Changing an antibody Fv against a Fusobacterium head decoration protein

The target, head decoration protein from Fusobacterium: MSNNVKFTNQEKQIFYGNYPLISEALVVKTAVKEGDVIGVDTSGNYGKYDEVTYTTPYAIAYEAGEVDKSCSCILTAYLMESFVLLPETADKKLKLKQELRKISLFLK

The starting Fv, numbered sequentially along each chain: VH: EVQLVESGGGLVQPGGSLRLSCAASGFTVSFGRMHWVRQAPGKGLEWVASINVDRGRIYYADSVKGRFTISADTSKNTAYLQMNSLRAEDTAVYYCARSQSSEGMKYWGQGTLVTVSS VL: DIQMTQSPSSLSASVGDRVTITCRASQSIFMFLAWYQQKPGKAPKLLIYSATSLLSGVPSRFSGSRSGTDFTLTISSLQPEDFATYYCQQKLLFPRTFGQGTKVEIK

A model of the two together, with the target as the first chain:
């Protein structure tokens, strides 16, 4: 546990170009971090994307969101890939990026 | 109850250093964003720095870049602003603030005064 | 950087008046705008987020609206406790930027 980590002066770009940005406040059923992929379940509830419950990608969390609270989310944009929290496994990462592209979330 | 308490302000000579602390309770500083916002006497609000600990994302205002360092100690649930090479124009009340979800800076501390003068 | 231009810089009004404060962004910020109230000697207080959403516990006489890059805070019937300075803030990009502030004085 890195309790005493001191972050250096690093600034990272979030968007890589202009695309019509659409945002929506979504009530989430799971805690989410800035950059998490938001998925929807079969009942229409939103939460952190996974392969079990929230299996249909929908948006990216722009800010951290608490359970049962409104979270500012990005539905469409040109986003830096480094902003988005993607699976570490190359196959899962590629598959999720392809799904996000289908909903106008373009990662570079 | 969410609370933010700043400390560490005071009088300092130009070129000197101070470290401000923002002790947080009612939430963990690693979740969401912590901010420093300052207000010079009789002036408006100026954003200074922000940190998201979980994402390792840190941002600074151009006026303080290279001189100030925002950090956090998760074991103490405390954010910090290390201020070096202080100038007279850095004289202000420094607030820490927290933003979460879609609500902007909902929680603010009481502020701590930093005076930089010869 | 996104510049937030707030007007007027000050105004005087009577209890019961409708007060309107405007804020213009130098580029599109969509709905990523907040309004704050600050009383002398106190920290700022969030009133409105996402341009139009009233924070829980804020009186319903406060409202926010957007037309393109122009944002408006309206107080429908000014009360003695509304004597304060008001700031808009964009929250789309870093650096975060505030408007210059509007001081509301009650006659």
């Amino acid at each position: 546990m890195s309790n005493n980590v001191k972050f250096t002066n690093q600034e990272k770009q979030i968007f890589y170009g202009n695309y019509p940005l659409i945002s929506e406040a979504l009530v989430v059923k799971t805690a989410v971090k800035e950059g998490d992929v938001i998925g929807v379940d079969t009942s229409g509830n939103y939460g952190k994307y996974d392969e079990v419950t929230y299996t249909t990608p929908y948006a990216i969390a722009y800010e951290a969101g608490e359970v049962d609270k409104s979270c500012s989310c990005i539905l469409t944009a040109y986003l830096m890939e480094s902003f988005v929290l993607l699976p570490e496994t190359a196959d899962k990462k590629l598959k999720l990026k392809q799904e996000l592209r289908k909903i106008s979330l373009f990662l570079k | 109850e969410v609370q933010l308490v700043e400390s560490g302000g005071g009088l300092v000579q130009p070129g000197g250093s101070l470290r401000l602390s923002c002790a947080a309770s009612g939430f963990t500083v690693s979740f969401g964003r912590m901010h420093w916002v300052r207000q010079a006497p009789g002036k408006g609000l100026e954003w200074v720095a922000s940190i998201n600990v979980d994402r390792g994302r840190i941002y600074y205002a151009d006026s303080v870049k290279g001189r100030f360092t925002i950090s956090a100690d998760t074991s103490k649930n405390t954010a910090y602003l290390q201020m070096n090479s202080l100038r007279a124009e850095d004289t202000a009340v420094y607030y820490c603030a927290r933003s979460q979800s879609s609500e902007g800076m909902k929680y603010w501390g009481q502020g701590t005064l930093v005076t930089v003068s010869s | 950087d996104i510049q937030m231009t707030q007007s007027p810089s000050s105004l005087s009004a009577s209890v019961g008046d409708r007060v309107t404060i405007t804020c213009r962004a130098s580029q599109s910020i969509f709905m990523f705008l907040a309004w704050y109230q600050q009383k002398p000697g106190k920290a700022p207080k969030l009133l409105i987020y996402s341009a139009t959403s009233l924070l829980s516990g804020v009186p319903s006489r406060f409202s926010g609206s957007r037309s393109g890059t122009d944002f408006t805070l309206t107080i429908s019937s000014l009360q003695p406790e509304d004597f304060a300075t008001y700031y808009c803030q964009q929250k789309l990009l870093f650096p975060r930027t505030f408007g210059q502030g509007t001081k509301v004085e009650i006659k």

All structures and binding effects here are computed predictions, not measurements.

1. How would you characterise the impact of heavy S101K on the bound state? Result: It is predicted to be greatly destabilised, so the starting design remains the template, the best design so far. In CDR-H3, S101 forms a backbone-to-backbone hydrogen bond with target A64. With lysine, no reliable binding pose emerges. Lysine could make the same backbone bond, so its length or charge may be the difficulty.

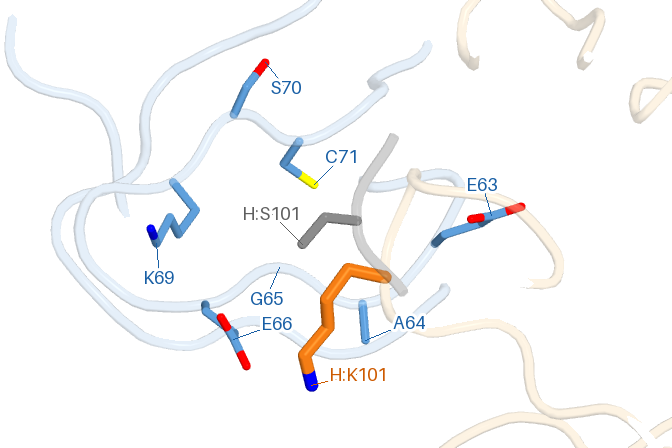
Heavy S101K near target E63, A64, E66 and S70, with the old side chain gray, the new one orange and the target's residues blue. In every panel, a dashed line is a polar contact in that particular model; the text counts only contacts that most of the models share.

2. Will heavy F31Y, R55Q and S102F let the binder engage the target more strongly? Result: No, far less strongly, by prediction. In the template, F31 (CDR-H1) rests on target A64, G65 and E66, R55 (CDR-H2) pairs with target E34, and S102 (CDR-H3) hydrogen-bonds to target S70. The variant cannot be placed with confidence, and no single change can be blamed.

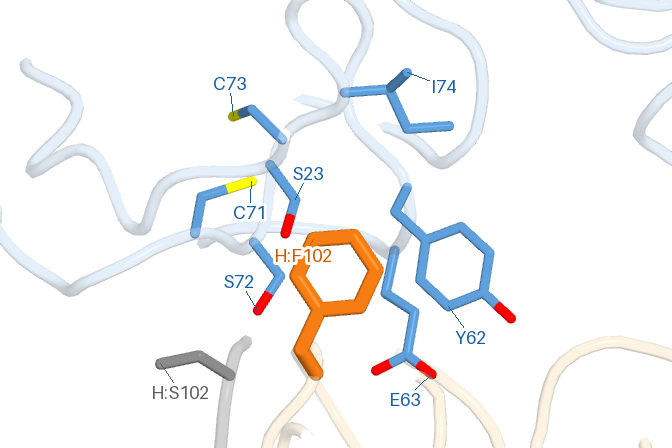
Heavy S102F with target Y62, E63, C71 and S72.

3. Is the heavy S102D variant worse at binding the target than the template? Result: No, it is predicted to be about equivalent, and is not kept. Aspartate still hydrogen-bonds to target S70 and lies against target S72, but the backbone-to-backbone bond goes. Target E63 swaps its salt bridge from light K91 to heavy R33. These gains and losses may cancel.

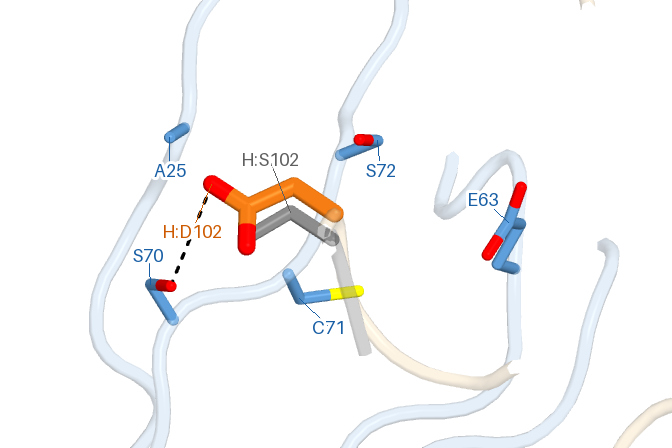
Heavy S102D with target E63, S70, C71 and S72.

4. Could you tell me whether light F30D improves affinity for the target? Result: Yes, predicted affinity improves greatly, and this becomes the template. In CDR-L1, phenylalanine lay against target L21. Aspartate instead hydrogen-bonds to the backbone and side chain of target S23, while light F32 and L92 take over at L21. Heavy R33 also gains a salt bridge to target E63. A short acceptor seems to suit this exposed strand better than a ring.

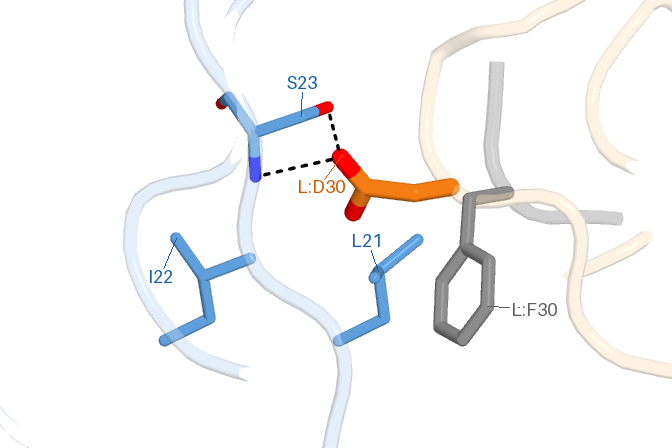
Light F30D with target L21, I22 and S23.

5. How would binding shift if the binder took on light D30Y, M31I and K91Y? Result: It would be expected to weaken sharply, and no trustworthy pose is found. The changes remove the carboxylate that holds target S23 and the CDR-L3 lysine that pairs with target E63, while M31 only grazed S23. Either polar loss could contribute.

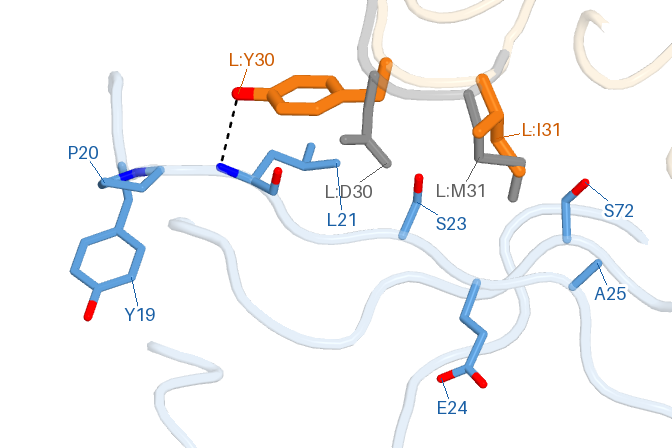
Light D30Y and M31I with target L21, S23 and A25.

6. Hypothetically, would heavy I58V, heavy Y59R and light F32N make binding worse or better? Result: Much worse, as modelled. In CDR-H2, valine keeps isoleucine's contact with target F7, but arginine loses tyrosine's hydrogen bond to the target K12 backbone. In CDR-L1, F32 covered target L21, S23, Y62, S72 and I74, whereas asparagine merely brushes the serines. Losing either ring may matter, and new salt bridges elsewhere do not compensate.

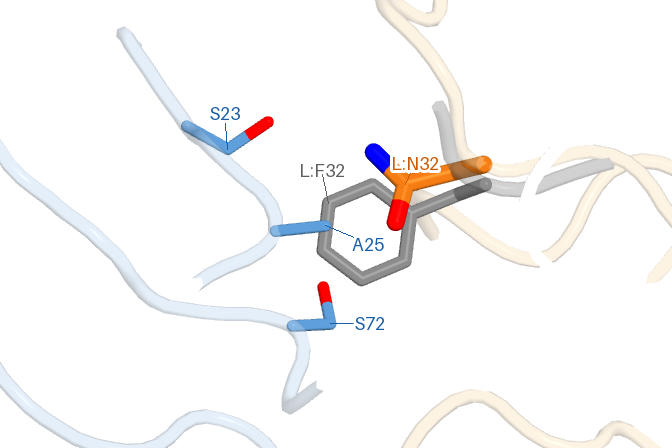
Light F32N with target S23, A25 and S72, the old binder laid onto the new pose.

7. How would you characterise the impact of light S50D on the bound state? Result: It is essentially unaltered in the prediction, and the template stands. This CDR-L2 serine hardly reaches target S72, and aspartate only skims target A25 and S72. The salt bridge from light K91 to target E63 disappears without evident cost, suggesting it is dispensable.

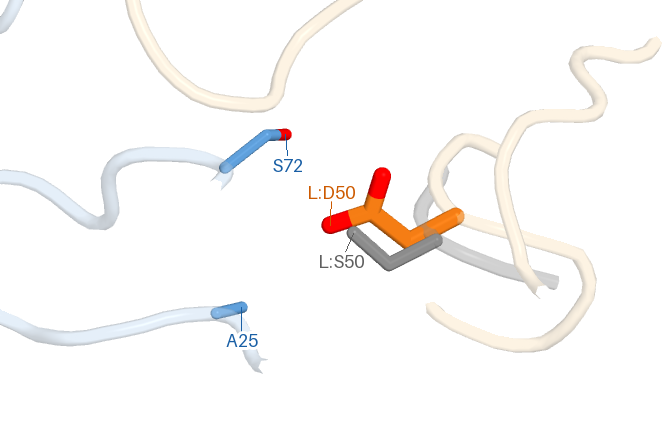
Light S50D with target A25 and S72.

8. Will heavy S102L let the binder engage the target more strongly? Result: No, it is predicted to engage less strongly. In this template, S102 hydrogen-bonds along target S70, C71 and S72. Leucine lies against the same residues and target A25, but makes none of those bonds. Hydrophobic contact appears a poor substitute for polar pairing along this strand.

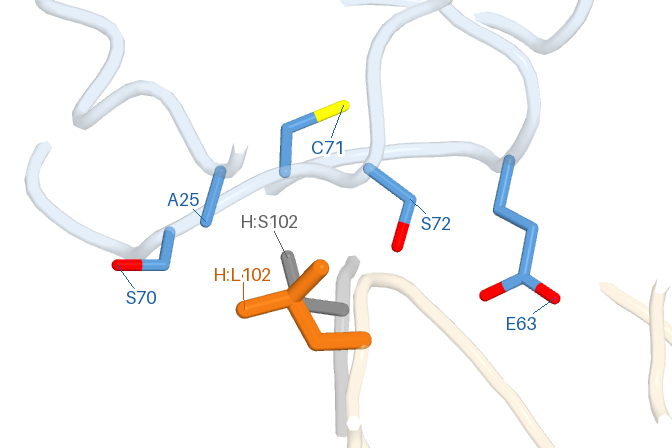
Heavy S102L with target A25, S70, C71 and S72.

9. Is the heavy R55K variant worse at binding than the template? Result: Yes, it is computed to be far worse. Arginine hydrogen-bonds to the backbone of target E34, S82 and F83 and leans on target L85. Lysine keeps the charge but loses S82 and L85, and heavy S102 also loses bonds to target C71 and S72. Arginine's broad, flat tip probably spans carbonyls that a single amine cannot.

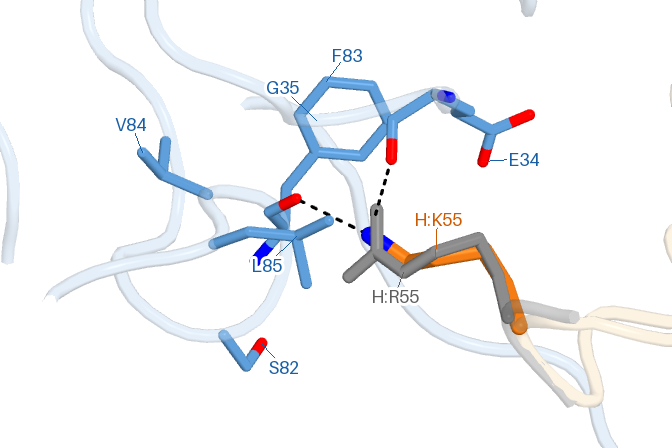
Heavy R55K with target E34, S82, F83 and L85.

10. Could you tell me whether heavy D54Y, heavy R55H and light S50Y improve affinity? Result: No, predicted affinity drops. Both tyrosines gain contact over the residues they replace: heavy Y54 rests on target K33, and light Y50 hydrogen-bonds to target S23 and the E24 backbone. Histidine, however, loses arginine's bonds to target S82 and F83, and heavy S101 lets go of target A64. The arginine loss is a plausible cause, given trial 9.

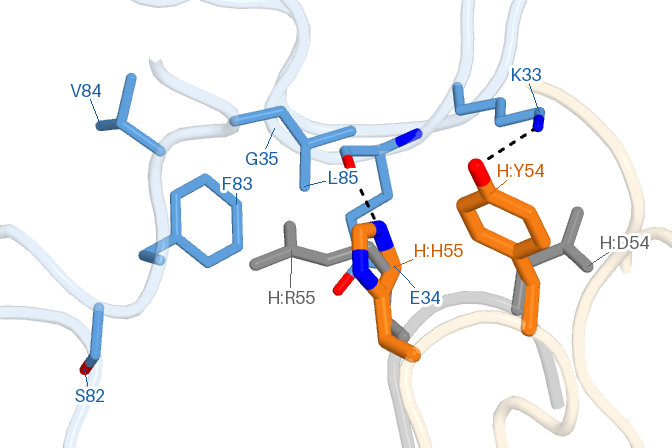
Heavy R55H and D54Y with target K33, E34, S82, F83 and L85.

11. How would binding shift with heavy F31V, heavy G56P and light K91V? Result: It would likely weaken, by the prediction. Heavy V31 makes no lasting contact where phenylalanine covered target A64 to E66, and light V91 cannot pair with target E63. Proline in CDR-H2 meets target F7, which glycine only grazed, while heavy S102 loses its backbone pairing with target S70. The missing ring may contribute, though it is not tested alone.

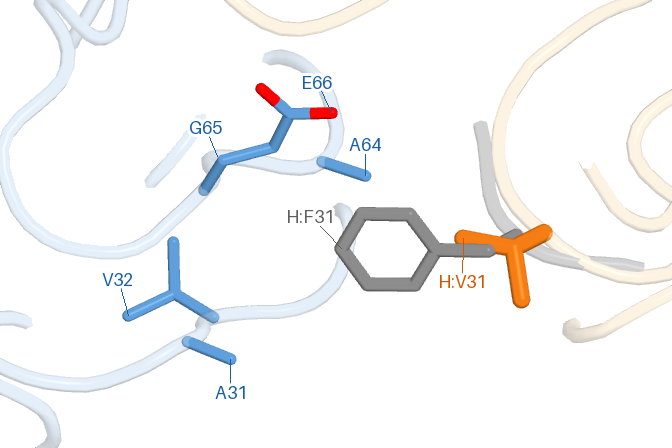
Heavy F31V with target A64, G65 and E66.

12. Hypothetically, would light D30Y and F32M make binding worse or better? Result: Far worse, as computed. Tyrosine rests on target L21 and bonds to its backbone, but gives up aspartate's hold on target S23. Methionine keeps only target Y62 from phenylalanine's broad footprint, and light L92 slips off L21 and Y62. The outcome fits trial 4's preference for aspartate over a ring, though methionine may share the cost.

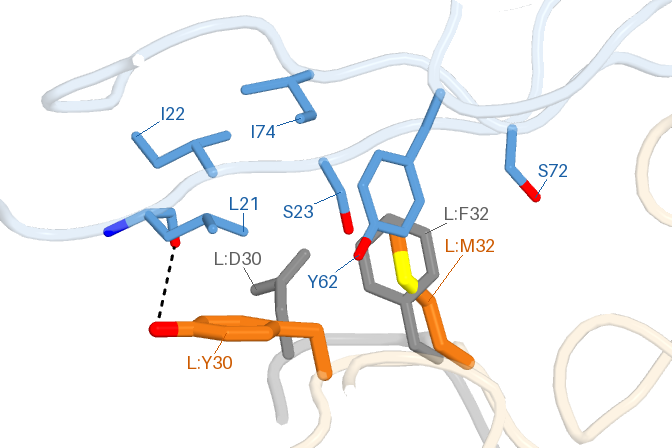
Light F32M and D30Y with target L21, S23, Y62 and I74.

13. How would you characterise the impact of heavy R33D, heavy S102Y and light S50Q on the bound state? Result: It is predicted to be strongly destabilised. In CDR-H1, R33 formed salt bridges with target E34 and E63, whereas aspartate puts a negative charge beside E34. Tyrosine trades serine's bonds along target S70 to S72 for a backbone bond to E63 and contact with K69 and S70. Glutamine gains a bond to S72. Repulsion and the lost strand bonds probably outweigh the gains.

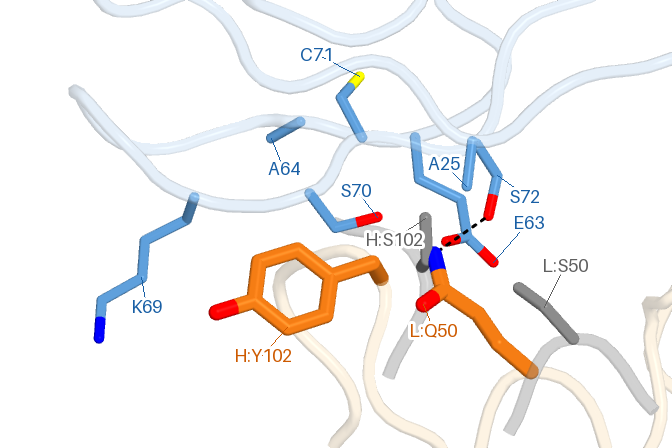
Heavy S102Y and light S50Q with target E63, K69, S70 and S72.

14. Will heavy Q100A, light M31F and light F32L let the binder engage the target more strongly? Result: Yes, more strongly in the model, and all three enter the template. Alanine in CDR-H3 gives up glutamine's hydrogen bond to target E66. Light F31, like methionine, scarcely reaches target S23, and light L32 retains only the contact with target Y62. The contacts do not explain the gain, but the ring at light 32 is evidently not essential.

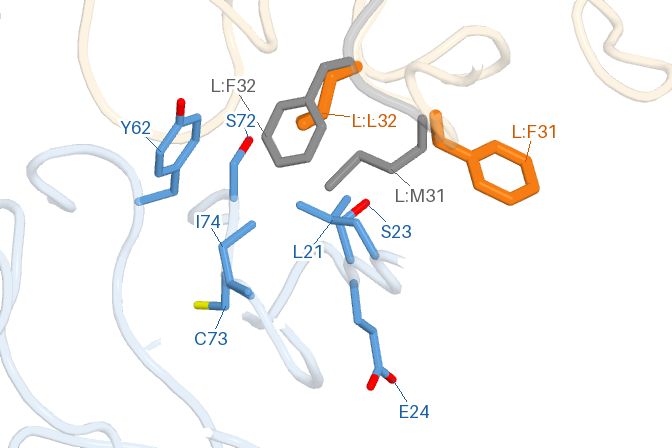
Light F32L and M31F with target L21, S23, Y62 and S72.

15. Is the variant with heavy R33Y and light L92H worse at binding than the template? Result: Yes, it is predicted to be much worse. Tyrosine reduces the salt bridge with target E34 to a hydrogen bond and packing. In CDR-L3, histidine keeps the backbone bond to target Y62 but loses leucine's packing against Y62 and F15. Heavy F31 also leaves target A64 to E66. Either the lost charge or the poorer hydrophobic fit could be responsible.

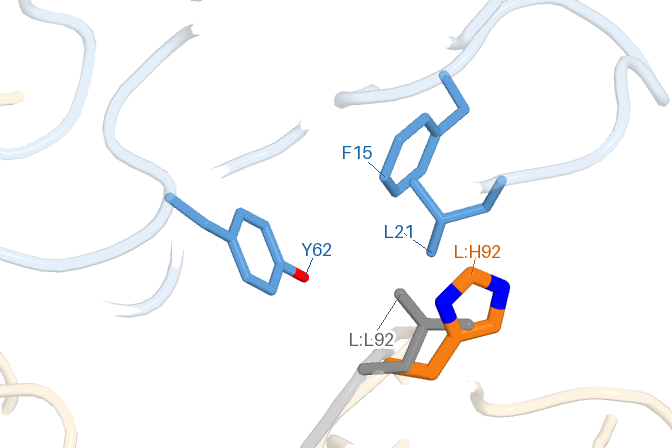
Light L92H with target F15, L21 and Y62.

16. Could you tell me whether heavy S102D and M105S improve affinity? Result: Yes, predicted affinity improves, and both are kept. Aspartate retains serine's backbone and side-chain bonds to target S70, but loses those to C71 and S72 and sits near the like-charged target E63. S105, also in CDR-H3, grazes E63 where methionine made no stable contact, and heavy R98 gains a salt bridge to target E66. Since S102D alone was neutral on an earlier template, M105S may help the loop settle, but its effect is not isolated.

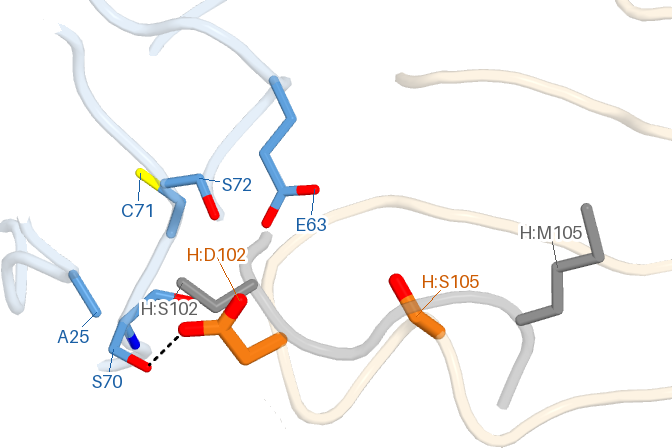
Heavy S102D and M105S with target E63, S70, C71 and S72.

The best design carries heavy Q100A, S102D and M105S and light F30D, M31F and F32L. It has a confidently modelled interface and is predicted to bind far better than the start: VH: EVQLVESGGGLVQPGGSLRLSCAASGFTVSFGRMHWVRQAPGKGLEWVASINVDRGRIYYADSVKGRFTISADTSKNTAYLQMNSLRAEDTAVYYCARSASDEGSKYWGQGTLVTVSS VL: DIQMTQSPSSLSASVGDRVTITCRASQSIDFLLAWYQQKPGKAPKLLIYSATSLLSGVPSRFSGSRSGTDFTLTISSLQPEDFATYYCQQKLLFPRTFGQGTKVEIK

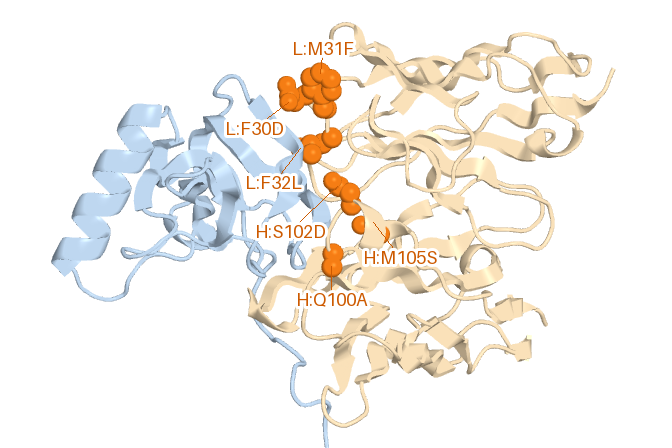
The whole final complex, with the target pale blue, the binder pale orange and the side chains that differ from the start as orange spheres.

What does this target want from a binder? The predictions favor polar groups matched to its exposed backbone. Single changes give the clearest evidence: aspartate at light 30 for target S23, arginine at heavy 55 for target E34, S82 and F83, serine at heavy 101 beside target A64, and serine or aspartate at heavy 102 for target S70.

Combined changes suggest, less firmly, keeping heavy R33 opposite target E34, aromatic rings at heavy 31 for target A64 to E66 and heavy 59 for target E11 and K12, and leucine at light 92 for target F15, L21 and Y62. Leucine suffices at light 32, and the salt bridge from light K91 appears optional.

The predictions disfavor lysine at heavy 55 or 101, bulky side chains at heavy 102, rings at light 30 and, tentatively, an acid at heavy 33.